User: The target is DUF3168 domain-containing protein.

Target sequence: MSSSPDIIKDASDALKPISDRKIIVMQGWYDKNIHDKHVTLWDLGENDENYSDDDAEGVTLSVQVTIFSESDEVELAREIKSLMKANDFSFDGRNGDDSKPEDGIYMKAQRFSKFYETEE

Starting minibinder sequence: SSWMEVDRVIFRMEILLQDLLEEDRELYREFPSRFKREVKRVLGDPNISPEEARRRFERLLREAEEARRRRRGQ

Structure prediction before any mutation:
């Protein structure tokens, strides 16, 4: 039985060094009951059209990786970007750098994509 | 960037959803599904501007806030 691409699993695997440090990395939404920083993964689905120099057939899936923290987690955001790029994700650049907290919480969202080649 | 404003609306919805989880299970079952579907559709579509994305998400946020008020006010 063939399996579908699983961008959440792939992103979780890429961020293992962070979760190994006991920073919560989870699929889901902001959780106000987590009183420490936590990282959420959000499946953003398939892009409609993705042109590349290769013209290879496949799908590009996107994921949002968000840090919620009482501190402005600039270094963790850099580490997340580096880990994702090392695992074949592309940083898509459509994100904000929100240094102003909401309800005392800083949110740093980064969006990534990964191309999954179609099997025949 | 203009996508920063979109991210802030998403965050406000996430905060509201956490309040609803504790307060109103029926609304909490309805709105996360609707919000997730809209976010996936909009952010996955390269033709949607950040202004349009923000407007769509703000509409859902306002709808959820109004539903909450009606349930609180009976």
């Amino acid at each position: 039985m063939s399996s579908s691409p699983d961008i959440i699993k792939d992103a979780s695997d890429a961020l293992k060094p962070i979760s190994d440090r006991k920073i919560i990395v989870m699929q889901g939404w902001y959780d106000k009951n987590i009183h420490d920083k936590h990282v959420t993964l959000w499946d953003l689905g398939e892009n409609d059209e993705n042109y590349s120099d290769d013209d290879a057939e496949g799908v590009t899936l996107s994921v949002q990786v968000t840090i919620f923290s009482e501190s402005d987690e600039v270094e963790l955001a850099r580490e997340i970007k580096s880990l994702m790029k090392a695992n074949d994700f592309s940083f898509d650049g459509r994100n904000g750098d929100d240094s102003k907290p909401e309800d005392g919480i800083y949110m740093k969202a980064q969006r990534f994509s990964k191309f999954y080649e179609t099997e025949e | 960037s203009s996508w920063m404003e979109v991210d802030r609306v998403i965050f406000r919805m996430e905060i509201l959803l956490q309040d609803l989880l504790e307060e109103d299970r029926e609304l909490y079952r309805e709105f996360p599904s609707r919000f997730k579907r809209e976010v996936k559709r909009v952010l996955g579509d390269p033709n949607i501007s950040p202004e349009e994305a923000r407007r769509r998400f703000e509409r859902l946020l306002r709808e959820a806030e109004e539903a909450r008020r009606r349930r609180r006010g009976q």

Expert: All structures and binding outcomes here are predictions, with no experimental measurements behind them.

User: Explain what R8Y in the binder does to binding.

Expert: It leaves predicted binding about unchanged. Binder Arg8 forms a salt bridge with target Glu102, whereas Tyr8 rests against target Lys100. Binder Arg12 also loses its bridge to Glu102. New packing may offset the lost charge pairs. The starting sequence remains the working design.

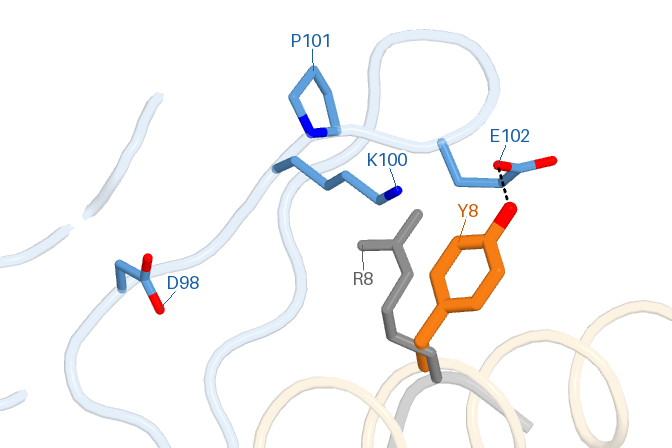
R8Y near target Lys100 and Glu102, with the old side chain gray, the new one orange and target residues blue. Each close-up shows one of several predicted models, with close polar atoms joined by dashes; the text counts only contacts that most of the models share.

User: I need a binder at least as good as the working design. Does E14R with L17F and K36N clear that bar?

Expert: No, it is predicted to fall far short. Binder Glu14, Leu17 and Lys36 all touch target Trp29, and Glu14 hydrogen-bonds to the target's Tyr30 backbone. The candidate cannot be placed reliably, and no single replacement can be blamed.

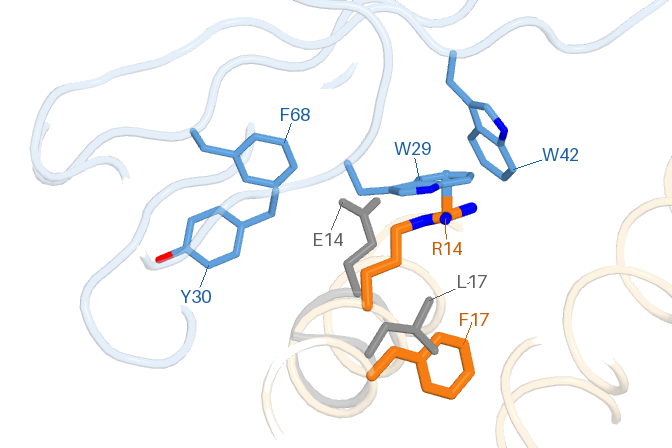
E14R and L17F near target Trp29 and Tyr30.

User: Would Q18K, K36W and P46Y disrupt binding?

Expert: Yes, predicted binding is severely disrupted. Binder Gln18 hydrogen-bonds to the target's Tyr30 backbone, while binder Lys36 touches target Trp29 and Trp42. A lysine beside target Lys32 might be repelled, but no dependable bound structure emerges to support that.

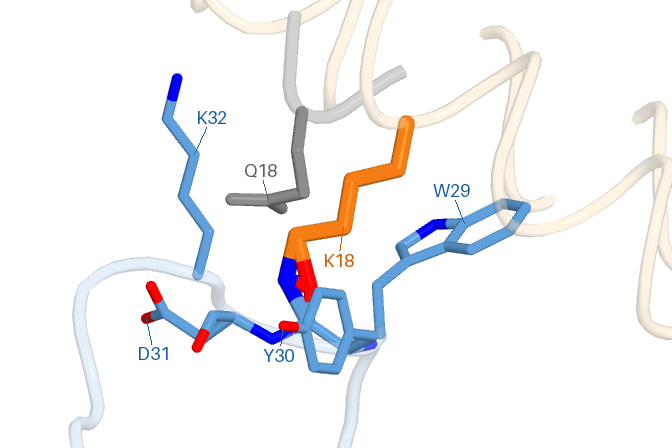
Q18K near target Tyr30 and Lys32.

User: What does D7Y do to binding?

Expert: It greatly enhances predicted binding. Binder Asp7 forms a salt bridge with target Arg111 and a hydrogen bond to the Gly96 backbone. Tyr7 instead hydrogen-bonds to target Gln64, Arg111 and the Arg94 backbone, and lies against Gly96, Met107 and Ala109. The ring probably fills more space while its hydroxyl serves polar neighbors. This becomes the working design.

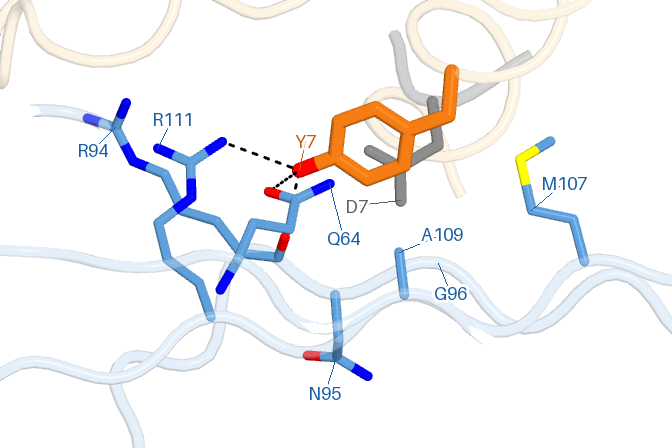
D7Y near target Gln64, Arg94 and Arg111.

User: Does adding F11R at least match the working design?

Expert: No, modelled binding falls far short. Binder Phe11 nestles among target Tyr30, Phe68, Glu102, Ile105 and Met107. This largely hydrophobic pocket probably suits a charge poorly, though the arginine candidate's placement is uncertain.

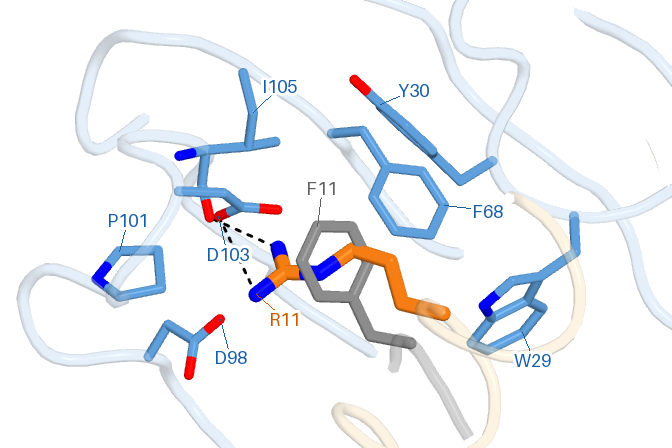
F11R near target Tyr30, Phe68 and Ile105.

User: Would F11Y, Q18N and F35L disrupt binding?

Expert: Yes, severely, according to the prediction. They alter the binder's pocket-filling Phe11, its backbone-binding Gln18, and Phe35, which grazes target Trp29. Without a trustworthy bound arrangement, contacts cannot identify the cause.

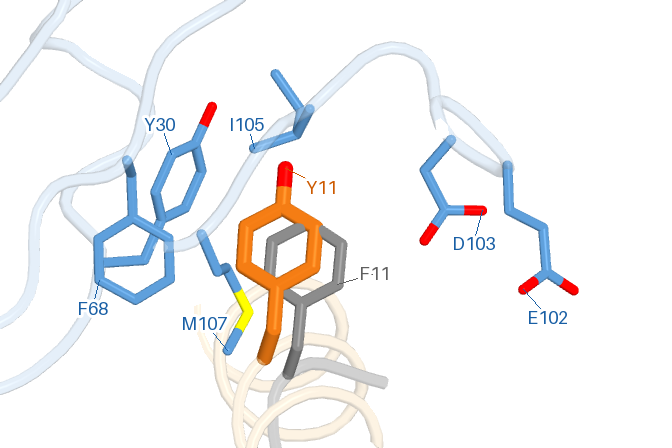
F11Y near target Tyr30, Phe68 and Met107.

User: Explain what F11Y does alone.

Expert: Predicted binding stays about the same. Binder Tyr11 keeps most pocket contacts and adds a hydrogen bond to target Asp103, but binder Arg12 loses its salt bridge to target Glu102. These may cancel out. The working design keeps Phe11.

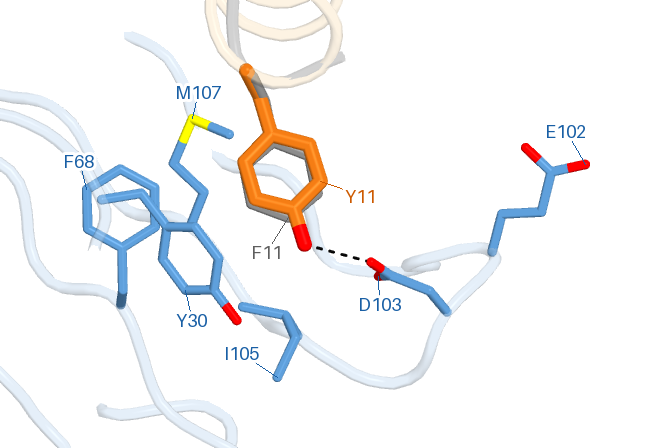
F11Y near target Glu102 and Asp103.

User: Is a candidate with E14N, I15K and K36R at least as good as the working design?

Expert: No, it is predicted to be far worse. Binder positions 14 and 36 still touch target Trp29, and position 15 still touches target Tyr30, adding a salt bridge to Asp103. Binder Val39 loses contact with Trp29, but these modest shifts hardly explain the drop.

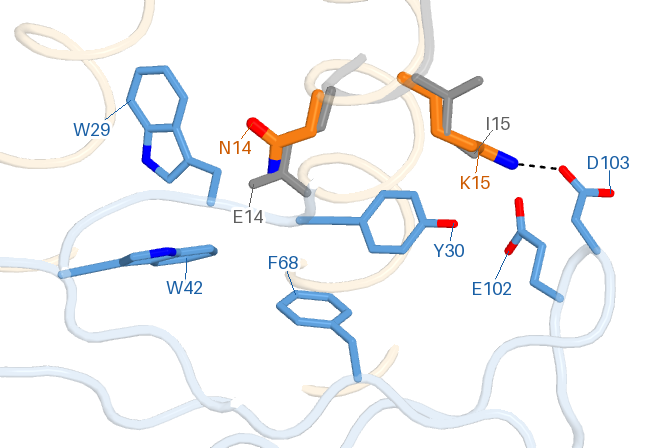
E14N and I15K near target Trp29, Tyr30 and Asp103.

User: Would Q18N alone disrupt binding?

Expert: Yes, computed binding drops sharply. Like Gln18, binder Asn18 hydrogen-bonds to the backbone of target Tyr30 and Lys32. However, binder Lys40 loses its salt bridge to target Asp43, and binder Met4 leaves target Met107. The shorter side chain may keep its bonds only by shifting the binder.

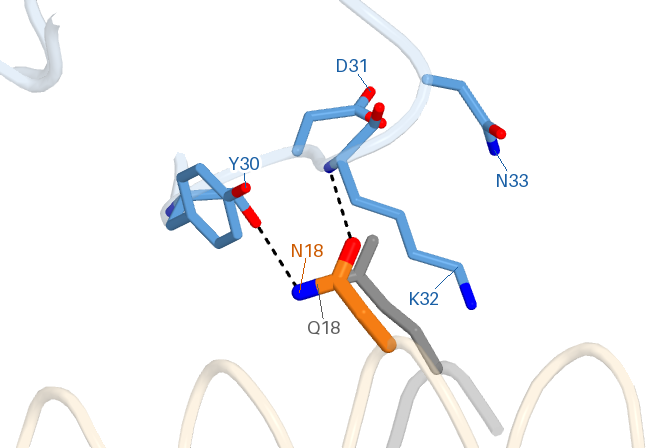
Q18N near target Tyr30 and Lys32.

User: What do F11Y, E14S and F35L do together?

Expert: They enhance predicted binding. Binder Tyr11 adds a hydrogen bond to target Asp103. Binder Ser14 makes one to the target's Tyr30 backbone, which Glu14 lacks in the working design. Binder Leu35 sits against target Trp29, which Phe35 only brushes. The smaller side chains may allow a closer fit. All three replacements enter the working design.

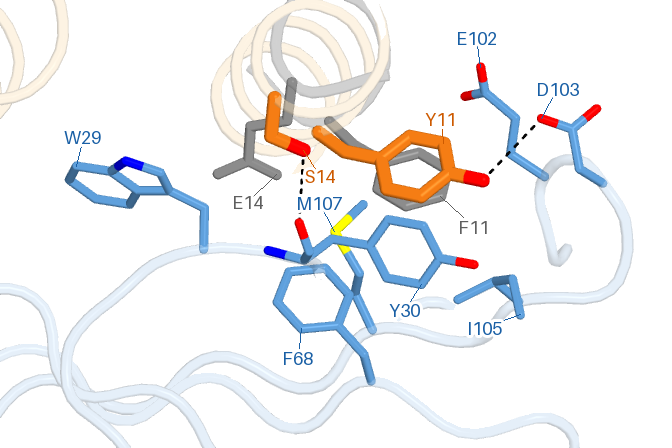
F11Y and E14S near target Trp29, Tyr30 and Asp103.

User: Does a candidate with M4E, Y7D and P32F clear this new bar?

Expert: No, its predicted binding falls far short. Binder Met4 touches target Gly96, Asp97, Asp98 and Met107, while Glu4 keeps only Asp97. Binder Asp7 retains polar links to target Gln64 and Arg111 but loses the ring's packing. Those losses probably outweigh binder Phe32's new contact with target Trp29.

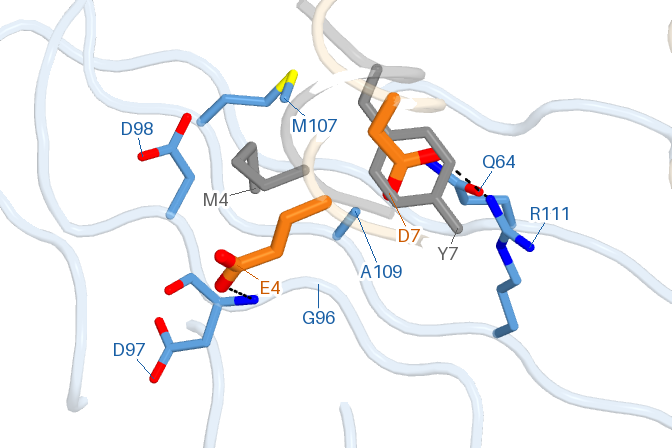
Y7D and M4E near target Gln64, Asp97 and Arg111.

User: Would R8Y, D19M and I48M disrupt binding?

Expert: Yes, a large loss is predicted. Binder position 8 trades a salt bridge with target Asp98 for a hydrogen bond, position 19 loses its bridge to target Lys32, and Met48 makes no lasting contact. R8Y is roughly neutral in the starting design, so the Lys32 bridge may matter, though nothing isolates it.

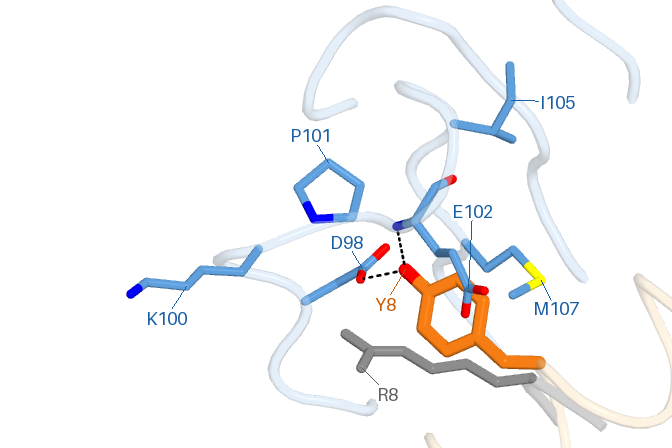
R8Y near target Asp98 and Met107.

User: Explain what Y11F does to binding.

Expert: It impairs predicted binding. Binder Phe11 keeps the pocket contacts but cannot hydrogen-bond to target Asp103, and binder Ser14 loses its bond to target Tyr30. The hydroxyl, roughly neutral earlier, thus appears useful alongside Ser14 and Leu35. Tyr11 stays.

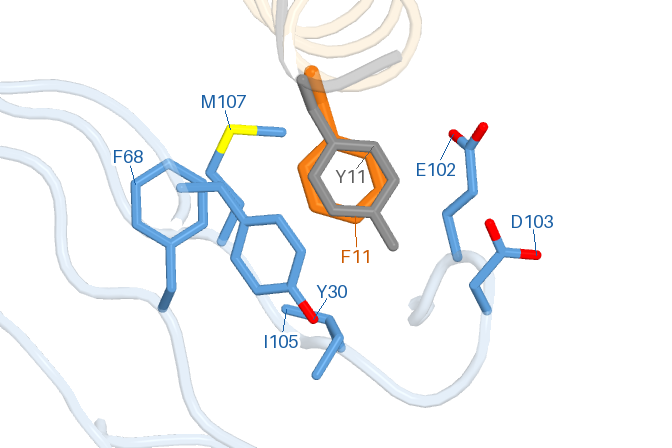
Y11F near target Tyr30 and Asp103.

User: Does I10M hold up against the working design?

Expert: No, modelled binding is far weaker. Binder Ile10 leans on target Trp42, whereas Met10 engages target Trp29. Binder Ser14 and Leu35 lose their Trp29 contacts, and binder Tyr7 loses its hydrogen bond to target Arg111. The longer side chain may displace its neighbors.

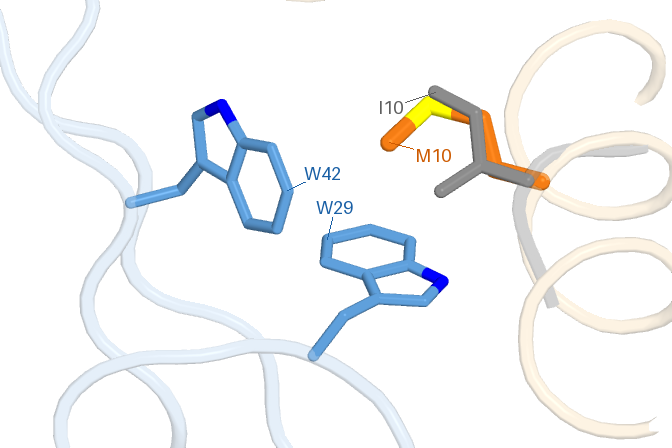
I10M near target Trp29 and Trp42.

User: Would Q18S, V39I and N47E disrupt binding?

Expert: Yes, predicted binding suffers greatly. Binder Ser18 still touches target Lys32 but lacks Gln18's hydrogen bonds to the target backbone. Binder position 39 moves from target Trp29 to Trp42, and binder Glu47 finds no stable partner. Serine's short reach is a plausible cause, consistent with Q18N.

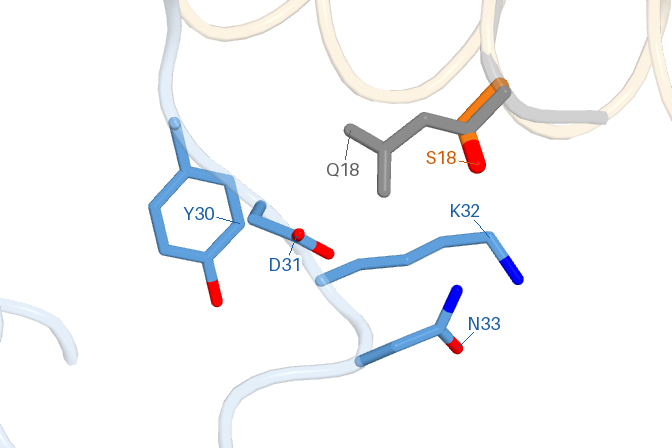
Q18S near target Tyr30 and Lys32.

User: What does D45N do to binding?

Expert: It leaves predicted binding essentially unchanged. This binder loop residue hydrogen-bonds to target Arg94 through its own backbone either way, which probably makes its charge dispensable. The working design keeps Asp45.

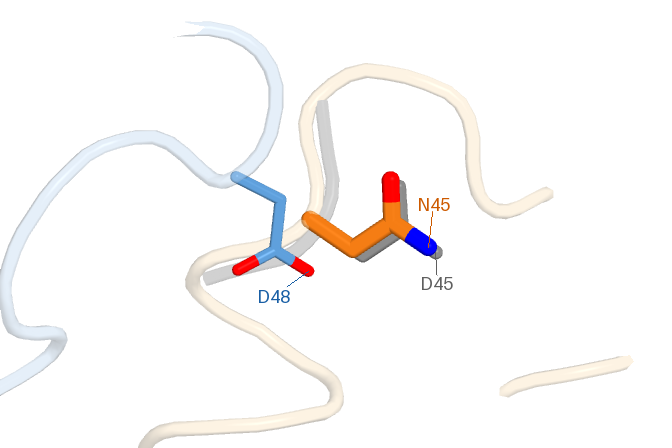
D45N near target Asp48.

User: Is L35E at least as good as the working design?

Expert: No, it is predicted to fall far short. Binder Leu35 lies against target Trp29, and the glutamate candidate has no reliable docked position. A carboxylate is probably a poor substitute for hydrocarbon against that indole ring.

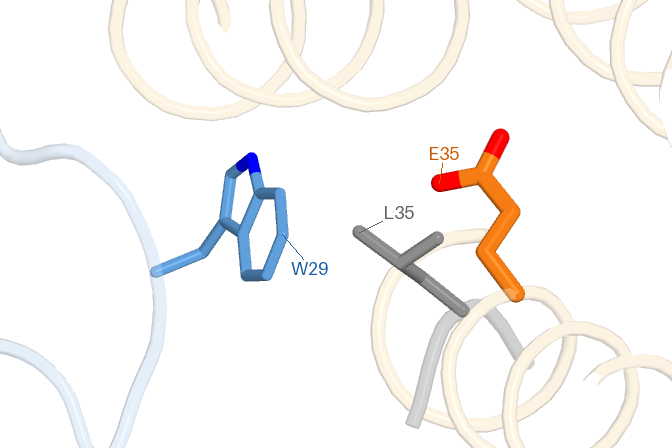
L35E near target Trp29.

User: Would Y7E, Q18L and K36S disrupt binding?

Expert: Yes, computed binding is severely disrupted. Binder Lys36 only skims target Gln27 and Trp29, so losing the binder's Tyr7 ring and Gln18 amide is the likelier cause. The modelled complex is too uncertain to show new contacts.

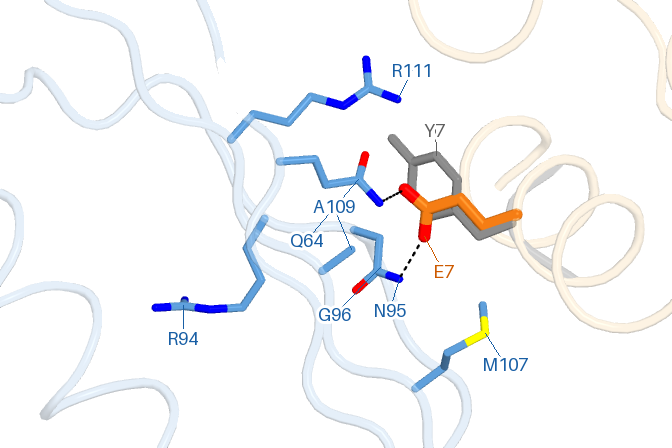
Y7E near target Gln64, Arg94 and Arg111.

User: Which design is best overall, and what does this target want from a binder?

Expert: The best carries D7Y, F11Y, E14S and F35L. It has a confidently modelled interface and is predicted to bind far better than the start.

Final sequence: SSWMEVYRVIYRMSILLQDLLEEDRELYREFPSRLKREVKRVLGDPNISPEEARRRFERLLREAEEARRRRRGQ

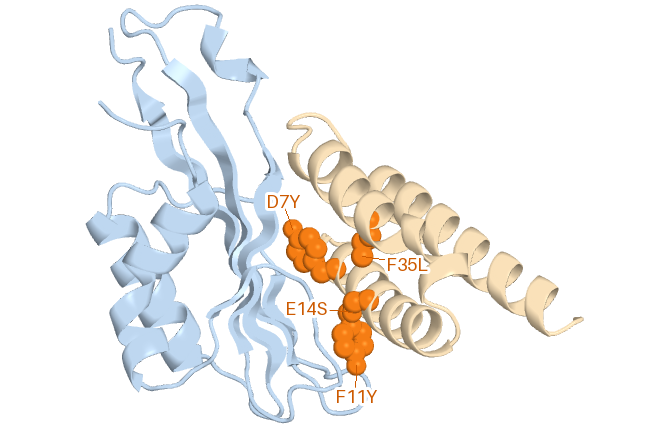
The final complex, with the target pale blue, the binder pale orange and side chains that differ from the start as orange spheres.

On the binder's first helix, the predictions favor two tyrosines that combine packing with hydrogen bonds: Tyr7 beside target Gln64 and Arg111, and Tyr11 in the hydrophobic pocket edged by target Asp103. Tyr11 outperforms phenylalanine when accompanied by small, polar Ser14 and hydrophobic Leu35 from the second helix, both touching target Trp29. The predictions also favor branched Ile10 against target Trp42, and Gln18's long amide reaching the backbone of target Tyr30 and Lys32. The binder's Met4 packing and Asp19 salt bridge may help, though neither is changed alone.

They disfavor arginine at binder position 11, acidic residues at 7 or 35, methionine at 10 and shorter side chains at 18. Tyrosine at 8 and asparagine at 45 are tolerated as single replacements but bring no predicted gain.